# Fitting an antibody to ferrous iron transport protein A

How does an antibody cover a surface where oily side chains lie right beside positive charges? Burying the first is favorable, but taking water from the second costs energy unless polar partners replace it. That was the problem posed by a helix and its neighboring strands on ferrous iron transport protein A from Erysipelotrichaceae.

The target sequence: MTTLSTIEIGQTVEVKKLDLDEATALRLQSLGMIIGTKITVLARKGKGTMIIDLRKTRFALGPSITEHIEVEHV

The starting antibody Fv: VH: EVQLLESGGRLVQPGGSLTLSCAASGFTFDDYHMSWLRQAPGKGLEWVSGILWASDFAYYAASVKGRFTISRDNSKNTLYLQMNSLTADDTAVYYCAKDDEDGDIIGYVEYWGQGTLVTVSS VL: DIQMTQSPSTLSASVGDRVNITCRASQSIAYFLAWYQQKPGKAPKFLMYKASNLATGVPSRFSGSGSGTEFTLTISSLQPDDFATYYCQHYFNFPITFGQGTKVEIK

The two are predicted to dock like this:
Amino acid sequence: MTTLSTIEIGQTVEVKKLDLDEATALRLQSLGMIIGTKITVLARKGKGTMIIDLRKTRFALGPSITEHIEVEHV
Amino acid sequence: EVQLLESGGRLVQPGGSLTLSCAASGFTFDDYHMSWLRQAPGKGLEWVSGILWASDFAYYAASVKGRFTISRDNSKNTLYLQMNSLTADDTAVYYCAKDDEDGDIIGYVEYWGQGTLVTVSS
Amino acid sequence: DIQMTQSPSTLSASVGDRVNITCRASQSIAYFLAWYQQKPGKAPKFLMYKASNLATGVPSRFSGSGSGTEFTLTISSLQPDDFATYYCQHYFNFPITFGQGTKVEIK
């Protein structure tokens, strides 16, 4: 199982599962993150704090979220 | 102690330009998203613009998009707002803001500066 | 965009009163709601996040409730320091927006 928190800068992955509480999952879905969405990691610091590109939208995610997004390399 | 000190607000004619600055201290500036918000006299709060901890990623309210540019200089712990094509609707107190500690998605404002007044009038 | 509507716009109350301020979102924002207090001539002060979690240093007479589309800020026993304007703000998605404010005045 690969989580978003482990993905290196410049890599693009596909979302497979949002293993998060319902409220957080709904929030991510409202920002365009659903199963099959492609995410590119643009910046990172520490152990999973990231800035991502998702459907031309860019936003930050902390490790409490990135550790629970299952992804697959594309 | 977190401190945010805005400067640069003044009277400007319509169509004019102005740069606001915010000096930040008391926290590791590079770790946090920063924002500008405003409040027109006697009116409510409006979010204007935000910039992520990596300075290449910025957001704008529809009302200012294309006219305002947010930027940050992490070496100087300073947040900037370049305002162009100003109109009377831009008259407000502008607040520098430090977003919440978590760095997740979109946040709330944890700390506010004291504000700087921009007046756009003939 | 998600629109935030507060009620009432103005509320007259006496010291010691229980005060309720309502904030309604135009669509579900789950619990991603913050509250702020603002006194005349001053910057807003952060009060509350996640609808009910008090910011550091906020007195326990302040409490919040709600999820989805309807939220309430409660002051259990109004104090002189609490006469101010209160704003709600969602942070569910872009763009963030504020309610229009509720002014709490001396009766």
């Amino acid at each position: 199982m690969t989580t978003l928190s482990t993905i290196e800068i410049g890599q693009t992955v596909e979302v497979k599962k949002l293993d998060l509480d319902e409220a957080t999952a709904l929030r991510l879905q409202s920002l365009g993150m659903i199963i099959g969405t492609k995410i590119t990691v643009l910046a990172r610091k520490g152990k999973g704090t990231m800035i991502i590109d998702l459907r031309k939208t860019r936003f930050a995610l902390g490790p409490s979220i990135t550790e629970h997004i299952e992804v697959e390399h594309v | 102690e977190v401190q945010l000190l805005e400067s640069g607000g003044r009277l400007v004619q319509p169509g004019g330009s102005l740069t606001l600055s915010c000096a930040a201290s008391g926290f590791t500036f590079d770790d946090y998203h920063m924002s500008w918000l405003r409040q027109a006299p006697g009116k409510g709060l409006e979010w204007v613009s935000g910039i992520l901890w990596a300075s290449d990623f910025a957001y704008y309210a529809a009302s200012v998009k294309g006219r305002f540019t947010i930027s940050r200089d992490n070496s100087k712990n300073t947040l900037y707002l370049q305002m162009n094509s100003l109109t009377a609707d831009d008259t407000a107190v502008y607040y520098c803001a430090k977003d919440d500690e978590d760095g997740d998605i979109i946040g709330y404002v944890e700390y506010w500066g004291q504000g700087t007044l921009v007046t756009v009038s003939s | 965009d998600i629109q935030m509507t507060q009620s009432p716009s103005t509320l007259s109350a006496s010291v010691g009163d229980r005060v309720n301020i309502t904030c309604r979102a135009s669509q579900s924002i789950a619990y991603f709601l913050a509250w702020y207090q603002q006194k005349p001539g001053k910057a807003p002060k952060f009060l509350m996040y996640k609808a009910s979690n008090l910011a550091t240093g906020v007195p326990s007479r302040f409490s919040g409730s709600g999820s989805g589309t309807e939220f309430t800020l409660t002051i259990s026993s109004l104090q002189p320091d609490d006469f101010a304007t209160y704003y709600c703000q969602h942070y569910f998605n872009f763009p963030i927006t504020f309610g229009q404010g509720t002014k709490v005045e001396i009766k």

All structures and binding outcomes here were computed predictions, and none came from an assay. Antibody residues carry VH or VL and are numbered sequentially along each chain; unlabelled residues belong to the target. Each design was built on, and compared with, the best so far, called the reference. Mutations came in pairs, so individual contributions could only be inferred.

## The strand face and the helix

We begin in CDR-H2, with VH L52->V and VH Y59->G. The leucine had rested on I51 and F59, while the tyrosine lay against R58 and hydrogen-bonded to the backbone of R58 and F59. Owing to these mutations, the complex was predicted to weaken greatly. No reliable pose emerged, perhaps because too much support along the strands had been removed.

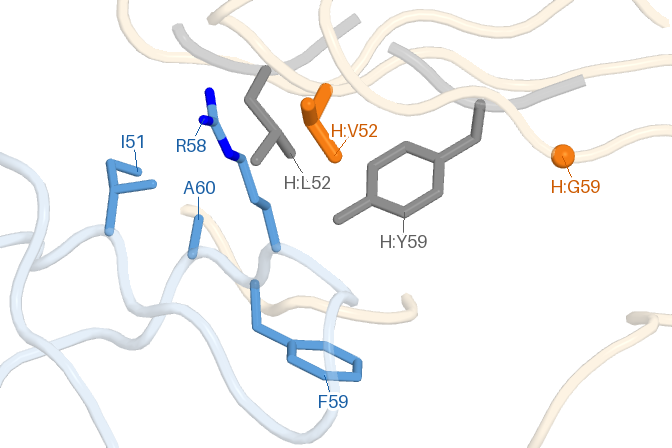
VH L52->V and VH Y59->G near I51, R58 and F59, with old side chains gray, new ones orange and target residues blue. The close-ups each come from a single predicted structure, whose polar contacts are dashed; some don't hold up in repeat predictions, and the text doesn't count them.

Next came VH G103->D, where glycine had grazed A60, L61 and G62, and VL F32->W, where phenylalanine had covered A23, T24 and R27 on the helix. Predicted binding improved, and this became the reference. The aspartate found no steady partner. The tryptophan kept the packing and added a hydrogen bond to the A23 backbone, a plausible benefit of a ring with an NH donor.

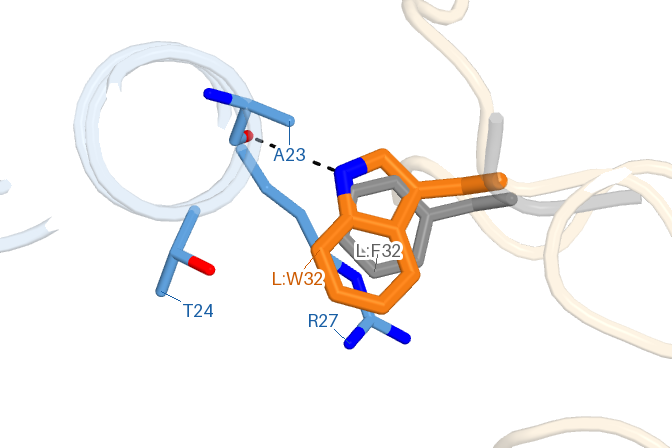
VL F32->W beside A23, T24 and R27.

VH Y59->H then replaced a ring that touched R58 and bonded to its backbone, while VH I105->P changed a CDR-H3 residue lying on R27, L31 and F59. The modelled interface was more stable, and both were carried forward. Histidine kept the backbone bond, proline also reached L61, and VL N93 gained a hydrogen bond to S30. Proline may have stiffened the loop while still covering this hydrophobic patch.

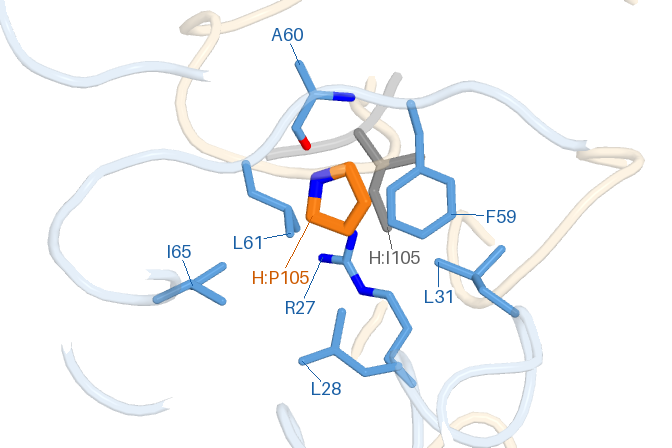
VH I105->P among R27, L31, F59 and L61.

VL W32->Y and VL N93->D both faced the helix. The tryptophan had bonded to A23 and covered A23 and R27; the asparagine had bonded to S30 and touched L31. With these, the binder was expected to grip worse. Tyrosine retained only R27 and aspartate only the S30 bond, while VL F94 left L31. Thinner coverage of the helix likely mattered.

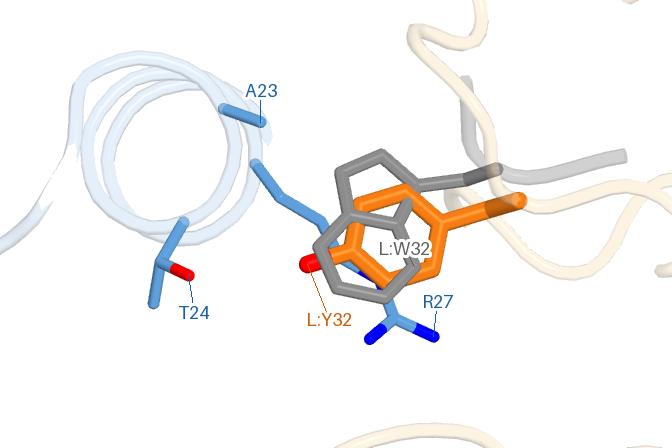
VL W32->Y next to A23, T24 and R27.

What about VH P105->F with VL W32->F? Proline had nestled among R27, L31, F59 and L61, and tryptophan against A23 and R27. The computed complex weakened. VH F105 traded R27 for A60, and VL F32 could not make the A23 hydrogen bond. A salt bridge from VH D102 to K45 also disappeared, suggesting that CDR-H3 had shifted.

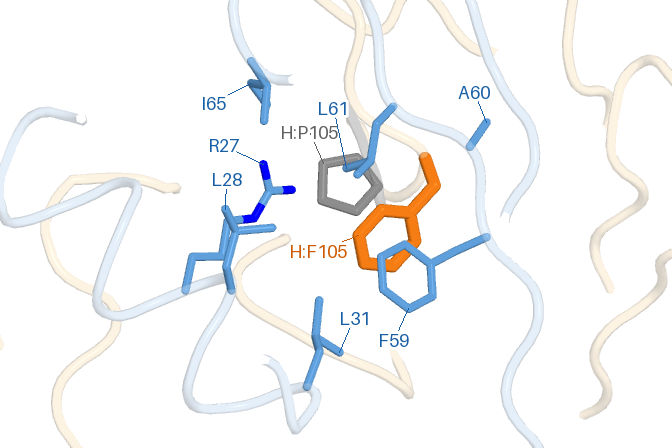
VH P105->F among R27, L31, F59, A60 and L61.

Another design paired VH H33->L, at a position that only brushed A60, with VL F92->E, where the ring had lain across L26, R27 and S30. Predicted binding was severely impaired, and no pose could be trusted. Although glutamate might seem a natural partner for R27, it may have put charge where the helix needed nonpolar cover.

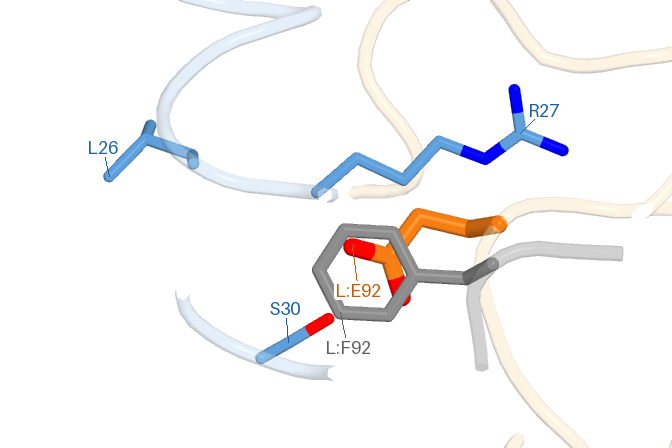
VL F92->E beside L26, R27 and S30.

## CDR-H3 and the flanking loops

VH I106->V and VL A30->V adjusted aliphatic size. Isoleucine had touched L31 and bonded through its backbone to R27; alanine had touched A23. With the pair, the binder was predicted to grip better, and it became the reference. VH V106 kept its predecessor's contacts, while VL V30 extended to L26, plausibly filling spare room. Elsewhere, VH L52 met R58, VH D102 settled against K45, and the VL F92 backbone bonded to R27.

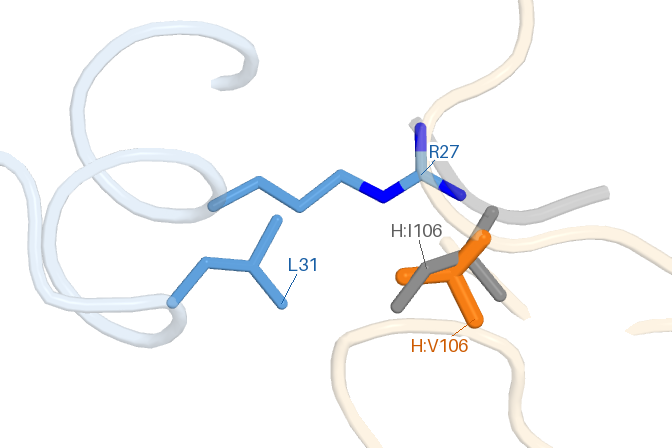
VH I106->V beside R27 and L31.

Then came VH D103->E, where aspartate now rested on G62, and VL Y91->R, where the backbone bonded to R27. Owing to these mutations, the modelled complex weakened sharply. Both contacts survived and glutamate added a backbone bond to G62, but the recent gains at VH L52, VH D102 and VL F92 vanished. A new positive charge near R27 may have been unfavorable.

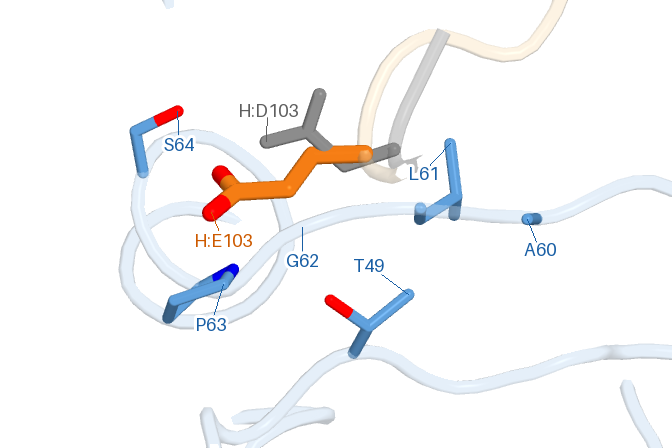
VH D103->E near T49, A60 and G62.

VH H59->W and VL V30->L enlarged the histidine bonded to the R58 backbone and the valine touching A23 and L26. Binding was computed to be greatly impaired. Both new residues kept those contacts, but VH P105 lost R27, VH L52 lost R58, and VH D102 no longer lay against K45. The added bulk may have nudged the antibody out of position.

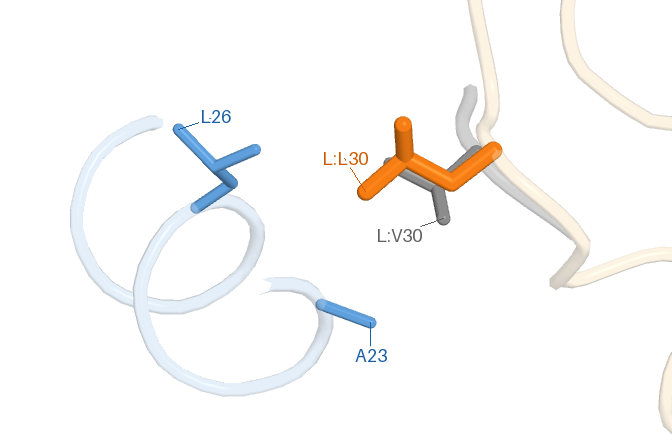
VL V30->L beside A23 and L26.

VH W53->G and VL W32->F replaced a pair of tryptophans. The first had spanned A43, R44, K45, T49 and I51, and the second A23 and R27. The predicted interface was much less stable. Phenylalanine kept the helix contacts, but glycine held nothing steadily. VH A54 reached K45, apparently a poor substitute for a broad ring lying across the strands.

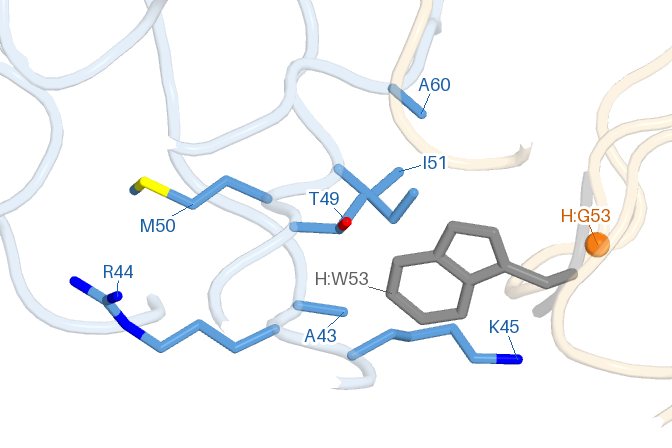
VH W53->G against A43, R44, K45, T49 and I51.

VH W53->Y revisited that broad contact, together with VH D102->Q at the aspartate salt-bridged to K45. With these, the binder was expected to grip worse. Tyrosine touched only K45, glutamine merely skimmed T49 and A60, and VH D31 lost its backbone bond to K45. Both the smaller ring and the missing charge could have contributed.

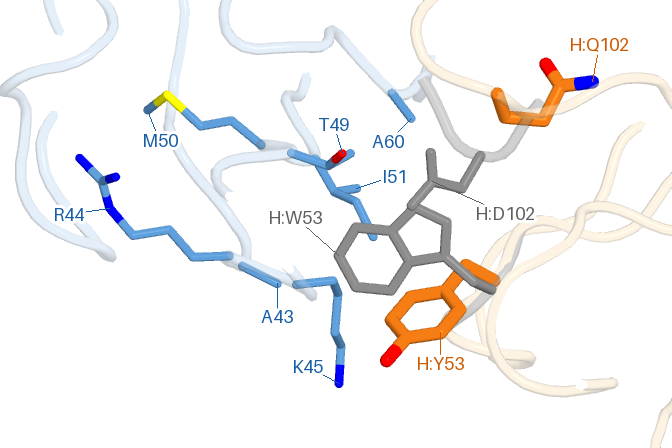
VH W53->Y and VH D102->Q around K45, T49, I51 and A60.

VH P105->Q and VL V30->N put amides where proline had met R27, L31, F59 and L61 and valine had met A23 and L26. The complex was predicted to weaken greatly. There was no dependable pose to inspect, but polar groups would probably be costly to bury on these largely hydrophobic patches.

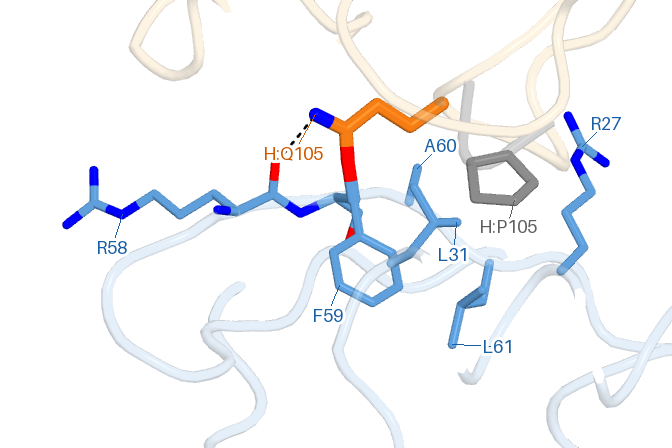
VH P105->Q near R27, L31, F59 and L61.

## Around R27 and across to the strands

Consider VH V106->L with VL Y91->W. Both old residues had offered backbone hydrogen bonds to R27, and the valine also touched L31. Modelled binding was impaired. Tryptophan kept its bond and leaned on R27, but leucine lost both the bond and L31. Since isoleucine and valine had each held them, branching close to the backbone may have suited VH position 106.

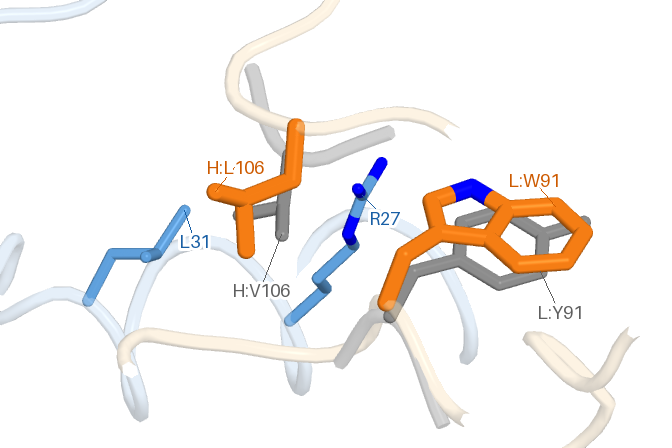
VH V106->L and VL Y91->W beside R27 and L31.

VH V106->Q changed that same valine, alongside VL F94->V, where the ring had covered L31 and T57. The interface was plausibly less stable, according to the prediction. Glutamine hardly reached R27, VL V94 hardly reached L31, and VH D104 lost its salt bridge to R27. New R27 contacts from VH P105 and VL Y91 apparently did not compensate.

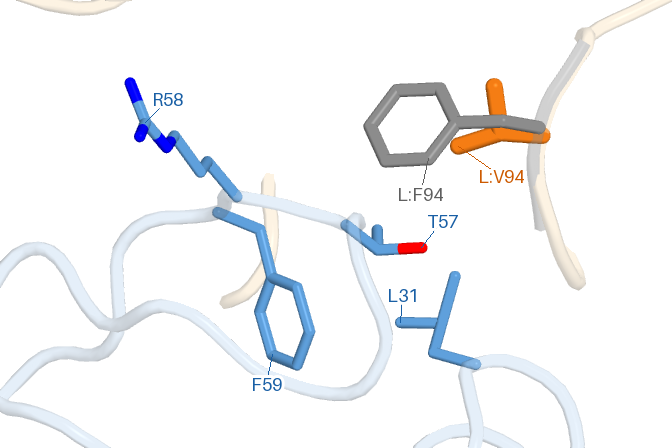
VL F94->V near L31 and T57.

VH D103->E returned, now with VL Y91->I, at the positions contacting G62 and R27 respectively. With these, the binder was predicted to grip worse. Yet glutamate gained a salt bridge to K47 and a backbone bond to G62, and VL I91 kept the R27 bond. Losses elsewhere may have outweighed this: VH L52 left R58, VL F94 left T57, and VL F92 lost its bond to R27.

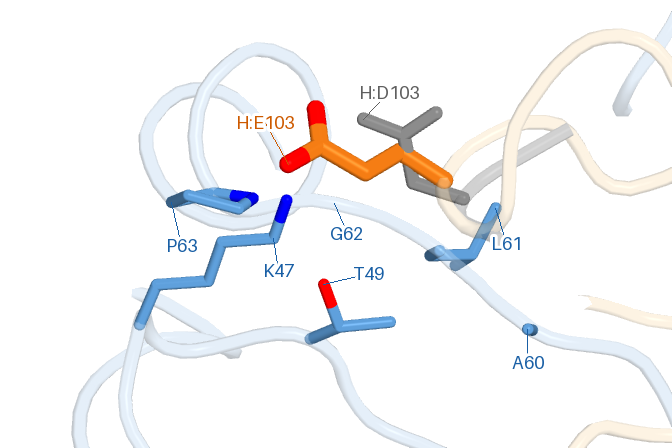
VH D103->E near K47, T49 and G62.

VH F57->K and VL W32->D exchanged rings for charges. Phenylalanine had lain on L42, I51 and R58, and tryptophan on A23 and R27. The computed complex weakened drastically, with no credible pose. Lost nonpolar cover on both strands and helix was a likely cause, and lysine may also have been repelled by R58.

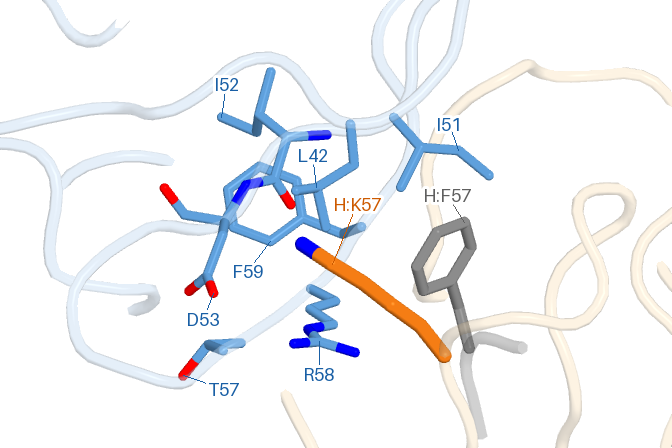
VH F57->K, laid onto the reference pose, near L42, I51 and R58.

VH D104->S and VL Y91->M both altered partners of R27, which had held it by a salt bridge and a backbone bond respectively. Predicted binding was impaired. Serine offered only a neutral hydrogen bond, and although methionine kept the backbone bond, VL F92 lost its own. The arginine was probably less well satisfied.

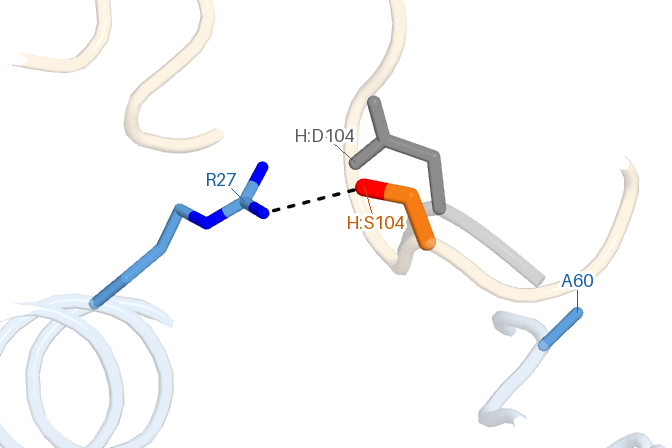
VH D104->S beside R27 and A60.

## The whole interface

The best design overall carried VH Y59->H, G103->D, I105->P and I106->V, with VL A30->V and F32->W. It was predicted to bind far better than the starting antibody, through a confidently modelled interface.

Its sequence: VH: EVQLLESGGRLVQPGGSLTLSCAASGFTFDDYHMSWLRQAPGKGLEWVSGILWASDFAHYAASVKGRFTISRDNSKNTLYLQMNSLTADDTAVYYCAKDDEDDDPVGYVEYWGQGTLVTVSS VL: DIQMTQSPSTLSASVGDRVNITCRASQSIVYWLAWYQQKPGKAPKFLMYKASNLATGVPSRFSGSGSGTEFTLTISSLQPDDFATYYCQHYFNFPITFGQGTKVEIK

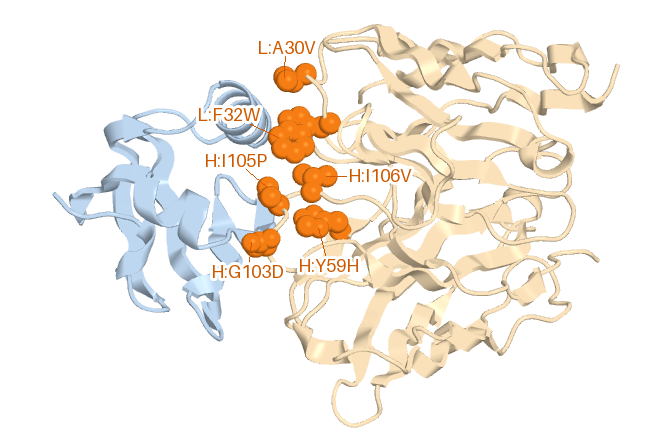
The final complex, with the target pale blue, the binder pale orange and side chains that differ from the start as orange spheres.

So what did this target want? On the strands, the predictions favored broad hydrophobic cover from VH L52, VH W53 and VH F57, with VH H59 bonding to the R58 backbone. On the helix, they favored aromatic rings at VL 32, 92 and 94 and a modest aliphatic side chain at VL 30. Between them, compact VH P105 and VH V106 covered L31.

The favored partners for the positive charges were acids and backbone groups: VH D31 and VH D102 for K45, and VH D104 with the backbones of VH V106, VL Y91 and VL F92 for R27. Every design that replaced VL Y91 fared worse, although its backbone bond persisted.

Allowing for the pairing of mutations, the predictions argued against shrinking the rings that supplied hydrophobic cover, putting polar or charged groups on those patches, neutralizing the salt-bridging acids, or crowding the compact positions with larger side chains.